Fitting a nanobody to phosphopantetheine adenylyltransferase

A binder at this site on phosphopantetheine adenylyltransferase from Actinomycetaceae had to deal with mixed chemistry. Helices presented aromatic and aliphatic side chains among amides and acids, while neighboring loops were largely polar. The problem was to cover the greasy surfaces without leaving polar groups cut off from both water and a partner.

The target sequence: MTCALIAGSFDPITLGHLDLVMRASRFSEDIVVAVGMNSAKNYRFTHDQRLHMVQAVLAHFPKVRVMRMDTTLLECALEVGADVVVKGVRTGADLDWELVQATVNRDFGDIETLLMPTRPELAIVSSSLVRELLTQGMDISRYVPAAIIPLMTDNEASEKRPTLK

The starting nanobody: QVQLQESGGGLVQAGGSLRLSCAASGNTYSFYVLGWYRQAPGKEREFVAAISREGKTIYADSVKGRFTISRDNAKNTVYLQMNSLKPEDTAVYYCASIEYRYWGQGTQVTVSS

Nothing here was measured: the structures were computed, and every binding outcome was inferred from them. Numbering runs sequentially along each chain, without an antibody scheme. Each candidate was made from the working design, the best so far, and compared with it. Substitutions always refer to the nanobody, and the residues they touched belong to the target.

The first candidate combined Y29I and S52T. In CDR1, Y29 had hydrogen-bonded to the backbone of target M37 and N38 and leaned on M37, while S52 in CDR2 lay against F108. The pair was predicted to impair binding severely. No reliable complex emerged. Both new side chains branch close to the backbone and may have fitted awkwardly, but their effects could not be separated.

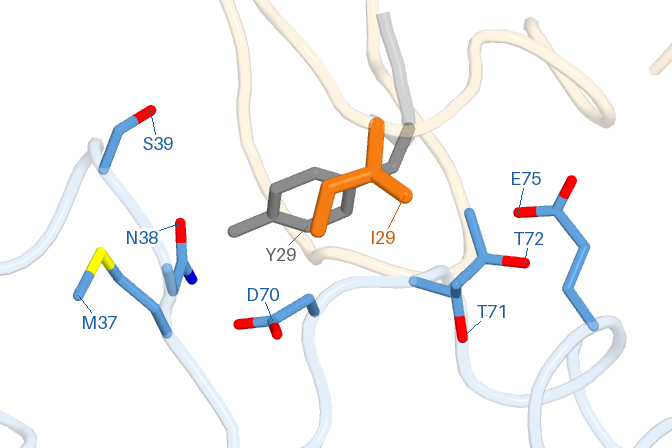
Y29I near target M37 and N38, with the old side chain gray, the new one orange and target residues blue. Throughout, dashed lines are the polar contacts of just the one model drawn; the text counts only contacts that most of the models share.

Next, S52N changed that same neighbor of F108, and R101G removed a CDR3 arginine that formed a salt bridge with D94 and rested on W97. Predicted binding was greatly diminished, and the model could not place the nanobody with confidence. Glycine offers neither charge nor bulk, though the larger asparagine could also have been responsible.

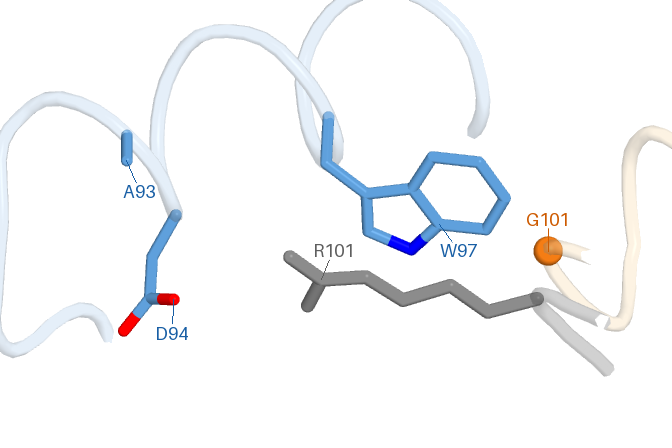
R101G beside target A93, D94 and W97.

T57P altered a CDR2 residue that only grazed F108, while R101K replaced the partner of D94 and W97. This candidate was predicted to impair binding. Lysine kept both interactions and proline still grazed F108, so the contacts did not explain the decline.

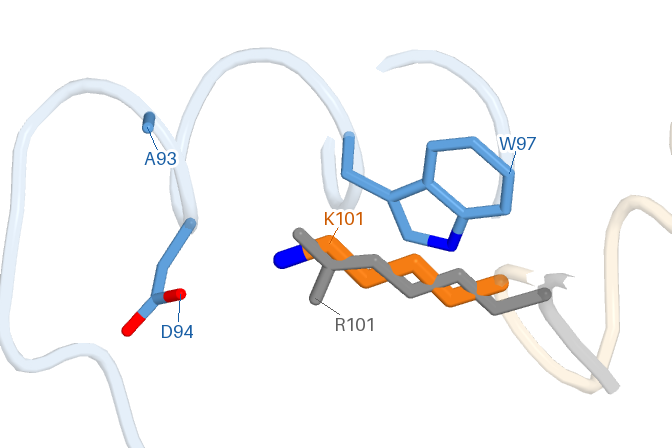
R101K with target D94 and W97.

Y29E, on its own, exchanged the tyrosine that engaged M37 and N38 for an acid. Predicted binding stayed about the same, and the starting design was retained. Glutamate merely brushed D70 and T72, suggesting that the tyrosine's hydrogen bonds contributed little net benefit.

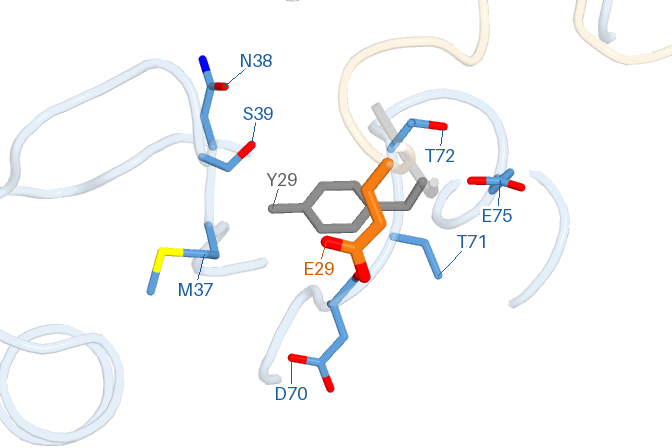
Y29E among target M37, N38, D70 and T72.

Y29M changed that tyrosine again, this time alongside E99R in CDR3, where glutamate had hydrogen-bonded to the backbone of L74. Together they were predicted to improve binding, and this became the working design. M29 settled against D70 and T71. R99 hydrogen-bonded to Q101 and N105 and lay along V104, and the backbone of nanobody I98 gained a hydrogen bond to Q101. Meanwhile, nanobody Y32 lost contact with L74, Y37 lost W97, and R101 lost its salt bridge. Arginine's long stem and hydrogen-bond donors plausibly suited this mixed helical surface, although methionine may share the credit.

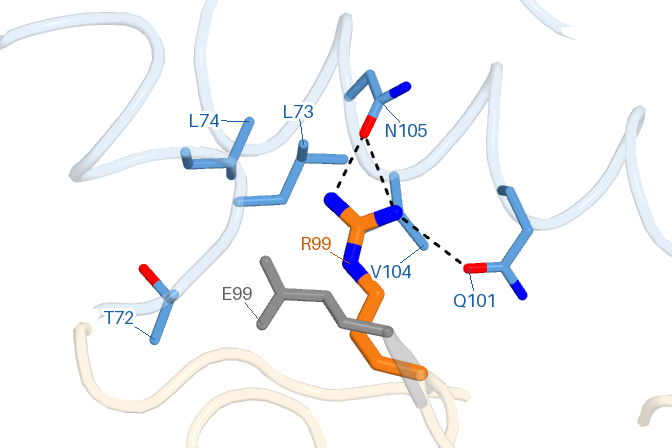
E99R with target L74, Q101, V104 and N105.

Y32A then removed a CDR1 ring resting on T72, and I58L reshaped a CDR2 side chain touching T103, V104, D107 and F108. The combination was predicted to boost binding, and both substitutions were carried forward. Alanine hardly reached T72, leucine kept T103 and F108, and nanobody R101 recovered its salt bridge with D94. Less bulk at position 32 or different branching at 58 may have let the surfaces settle together better.

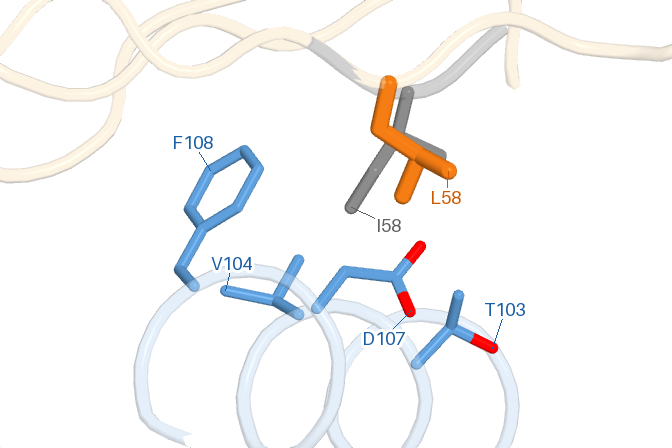
I58L facing target T103, V104, D107 and F108.

The next candidate paired V33P, at a CDR1 valine touching F108, with I98L, at the residue whose backbone bonded to Q101. It was predicted to impair binding sharply and gave no dependable pose. Proline restricts the backbone and leucine shifts a branch point, so either might have disturbed the loops.

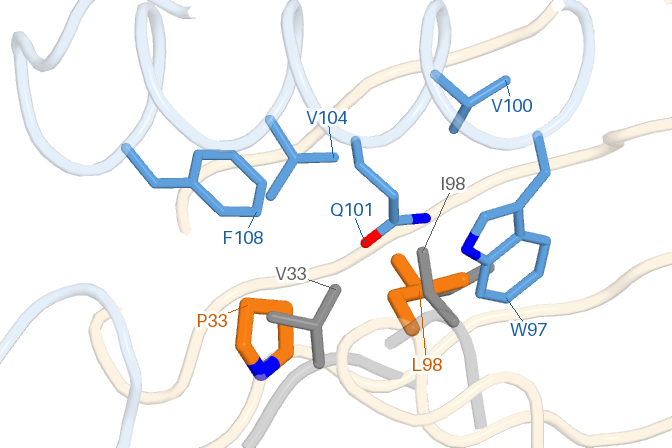
I98L and V33P near target Q101, V104 and F108.

V33N and I98K put polar side chains at those same positions by F108 and Q101. A large loss of binding was predicted, again without a trustworthy complex. The original branched, nonpolar residues may have supported the local structure in a way these replacements could not.

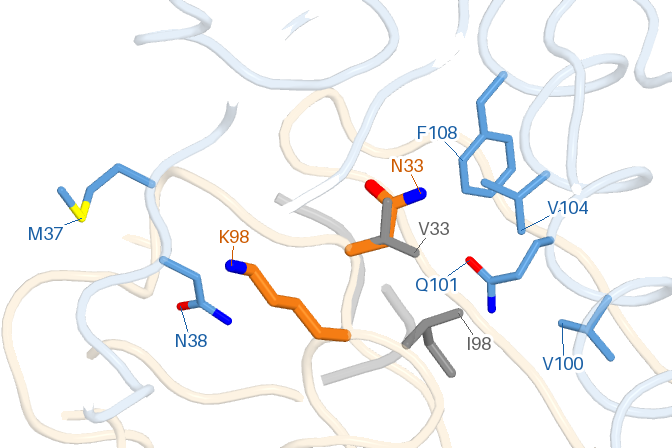
V33N and I98K laid onto the earlier design's pose, near target Q101, V104 and F108.

F31L changed a CDR1 phenylalanine that had no steady contact with the target. This was predicted to improve binding, and it joined the working design. Leucine made no steady contact either, but nanobody N27 gained a hydrogen bond to N38 and nanobody Y100 reached K41, while the R101 salt bridge disappeared again. The benefit was probably indirect, perhaps through a change in how CDR1 sat.

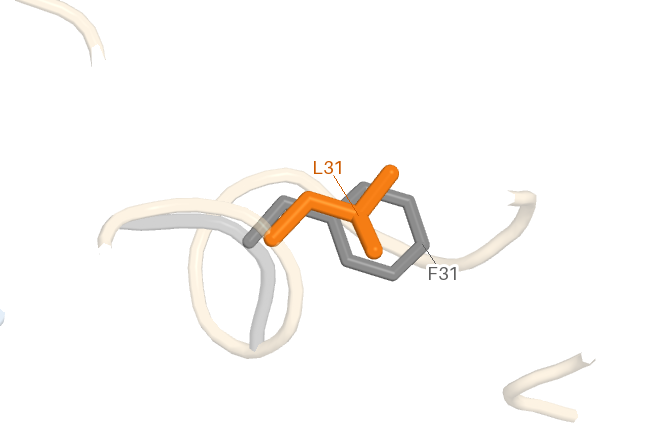
F31L, with no target residue close enough to be drawn.

M29Y restored tyrosine where methionine now touched N38 and T71, and L58R placed a charge where leucine met T103 and F108. The pair was predicted to diminish binding heavily, leaving no credible docking arrangement. Tyrosine had been accommodated in the starting design, which casts suspicion on arginine beside the aromatic ring, though the surroundings of position 29 had also changed.

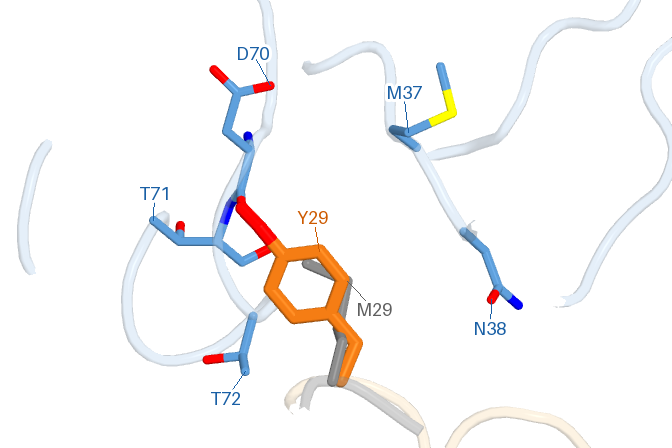
M29Y near target M37, N38 and T71.

K56R replaced a CDR2 lysine that lay against F108 and hydrogen-bonded to its backbone, while Y100L replaced the CDR3 ring touching N38 and K41. The prediction was for impaired binding. Arginine preserved the lysine's contacts, and leucine touched N38 and A40. Elsewhere in the nanobody, N27 lost its hydrogen bonds to N38 and S39, and M29 exchanged N38 for T72. A looser hold on this target loop may have outweighed the return of the R101 salt bridge.

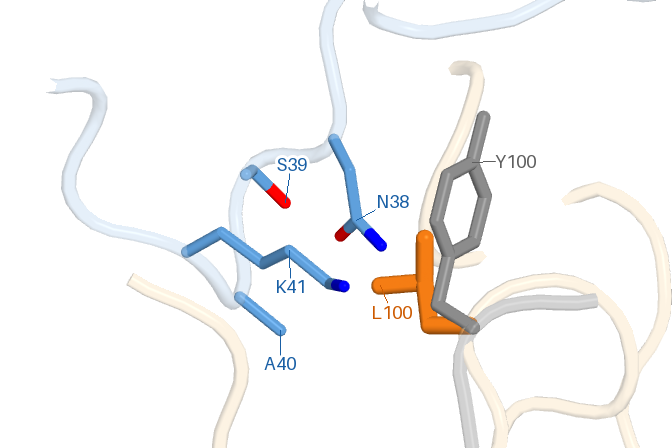
Y100L beside target N38, A40 and K41.

T57V swapped a hydroxyl for a methyl group on the residue skimming F108. It was predicted to leave binding essentially unchanged and was not kept. Valine made the same glancing contact, so the added hydrophobicity probably had little to cover.

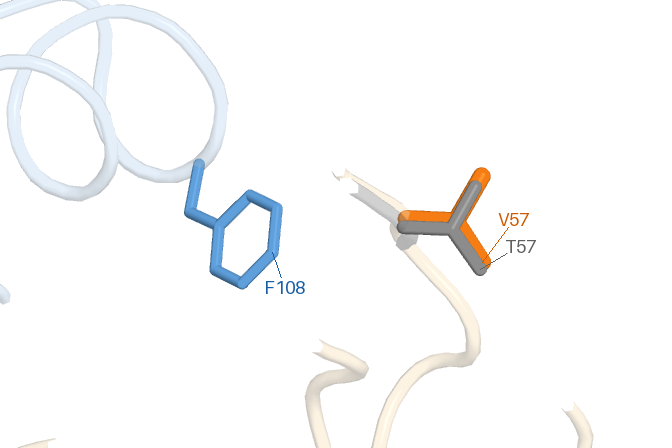
T57V near target F108.

I98N and Y100M altered two CDR3 residues, the first bonded through its backbone to Q101 and the second resting on N38 and K41. Binding was predicted to be greatly impaired, and no convincing pose was found. Losing isoleucine's shape, tyrosine's ring or both may have unsettled the loop.

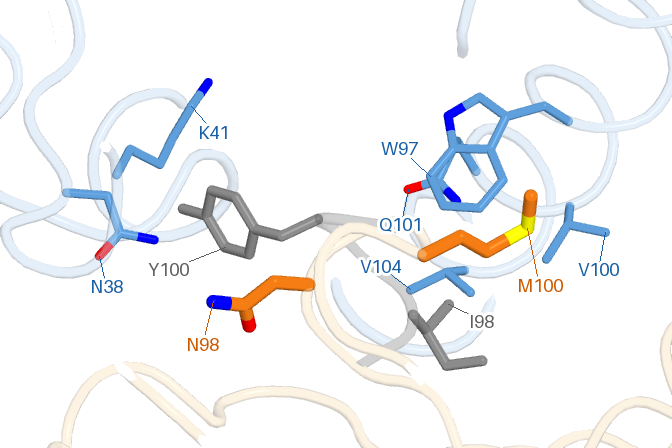
Y100M and I98N laid onto the earlier design's pose, near target N38, K41 and Q101.

A50R enlarged a CDR2 alanine at the fringe of F108, while L58I returned isoleucine to the position touching T103 and F108. Together they were predicted to diminish binding drastically, with no reliable placement on the target. Isoleucine had been tolerated earlier, making crowding by arginine the likelier, though unproven, cause.

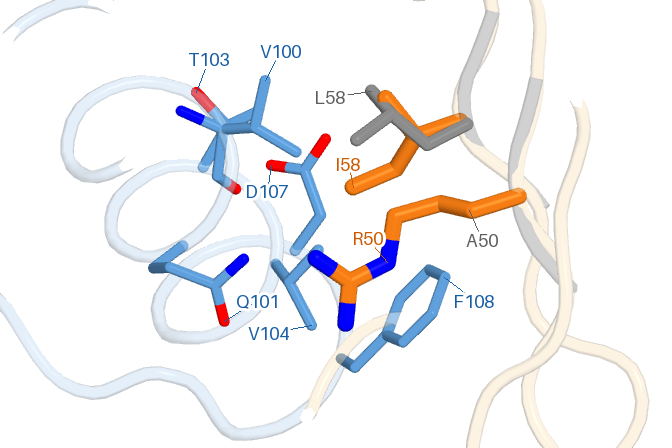
L58I and A50R laid onto the earlier design's pose, near target T103, V104 and F108.

R99E reversed the charge of the residue engaging Q101, V104 and N105, and R101P replaced the arginine on W97. The predicted result was a steep loss of binding. Proline still touched W97, but glutamate only skimmed T72, L73, L74 and Q101. Nanobody M29 gained T72, yet both it and N27 lost their contacts with N38, and Y100 lost K41. Removing the R99 hydrogen bonds probably mattered, and proline may also have distorted CDR3.

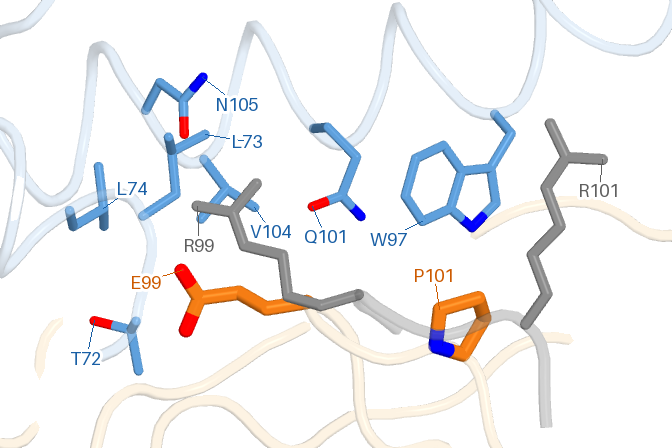
R99E and R101P with target W97, Q101, V104 and N105.

V33P then appeared alone, replacing the valine against F108. It was predicted to impair binding severely, and the complex could not be modelled with confidence. This substitution was therefore sufficient for a large loss, perhaps because proline lacks both valine's shape and its backbone NH.

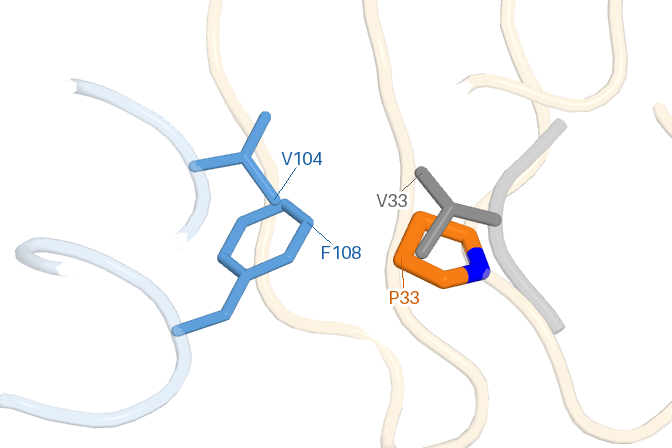
V33P beside target V104 and F108.

K56T shortened the lysine that touched F108 and bonded to its backbone, while T57F enlarged the neighbor that grazed it. This candidate was predicted to diminish binding. Threonine kept contact with F108 but lost the hydrogen bond, and phenylalanine remained peripheral. The shorter reach at position 56 was a plausible cause.

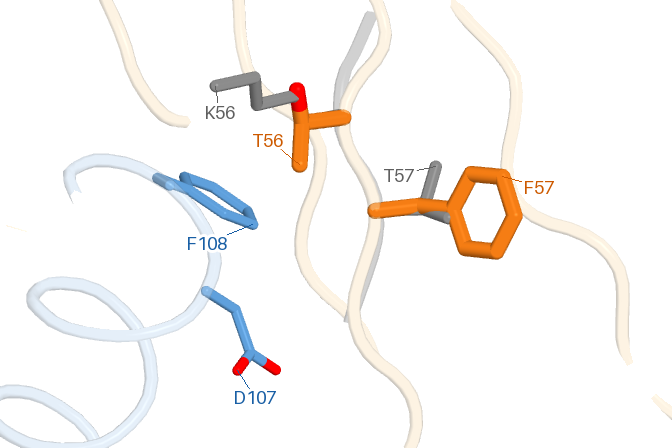
K56T and T57F near target D107 and F108.

I51V trimmed a CDR2 isoleucine with only marginal contact to F108. No appreciable change in binding was predicted, and the working design stood. Valine was just as marginal, suggesting that the missing carbon did little at the interface.

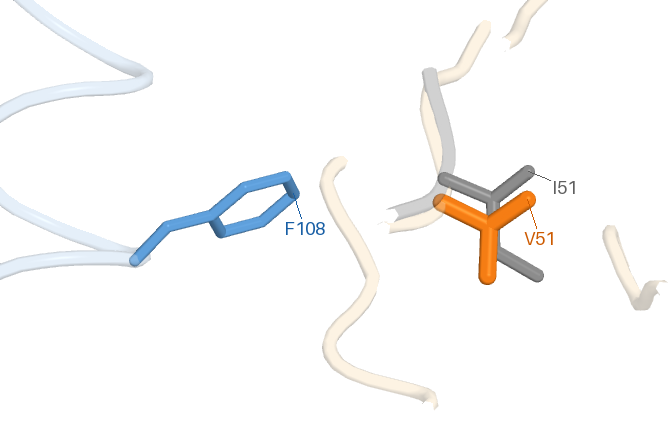
I51V near target F108.

The best design overall was the one completed by F31L, which also carried Y29M, Y32A, I58L and E99R. It had a confidently modelled interface and was predicted to bind far better than the start.

Its sequence: QVQLQESGGGLVQAGGSLRLSCAASGNTMSLAVLGWYRQAPGKEREFVAAISREGKTLYADSVKGRFTISRDNAKNTVYLQMNSLKPEDTAVYYCASIRYRYWGQGTQVTVSS

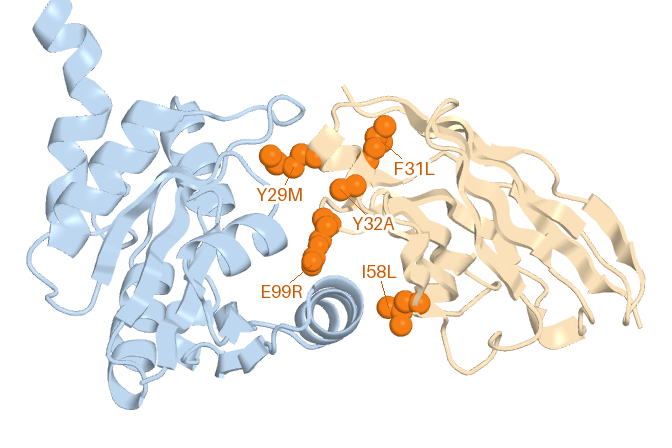
The whole final complex, with the target pale blue, the nanobody pale orange and side chains that differ from the start as orange spheres.

The predictions favored a binder that covered both the helical surface and the adjacent loop. Around target F108, they favored nonpolar V33 and L58, small S52, and K56 long enough to reach the backbone. Along the helix, they favored R99 donating hydrogen bonds to Q101 and N105 while covering V104, with I98 bonding to Q101 through its backbone, framework F47 on V100 and R101 on W97. The salt bridge to D94 did not consistently track the outcome. At the target's N38 to K41 loop, the favored arrangement used polar N27 and S30, flexible M29 and aromatic Y100, with the smaller L31 and A32 nearby in CDR1.

The clearest thing to avoid was proline at nanobody position 33. Arginine at 50 or 58 and replacements of S52, I98, Y100 or R101 were also disfavored by the predictions, but only in paired substitutions, so those warnings are less certain. Conservative changes at 51 and 57 made little predicted difference.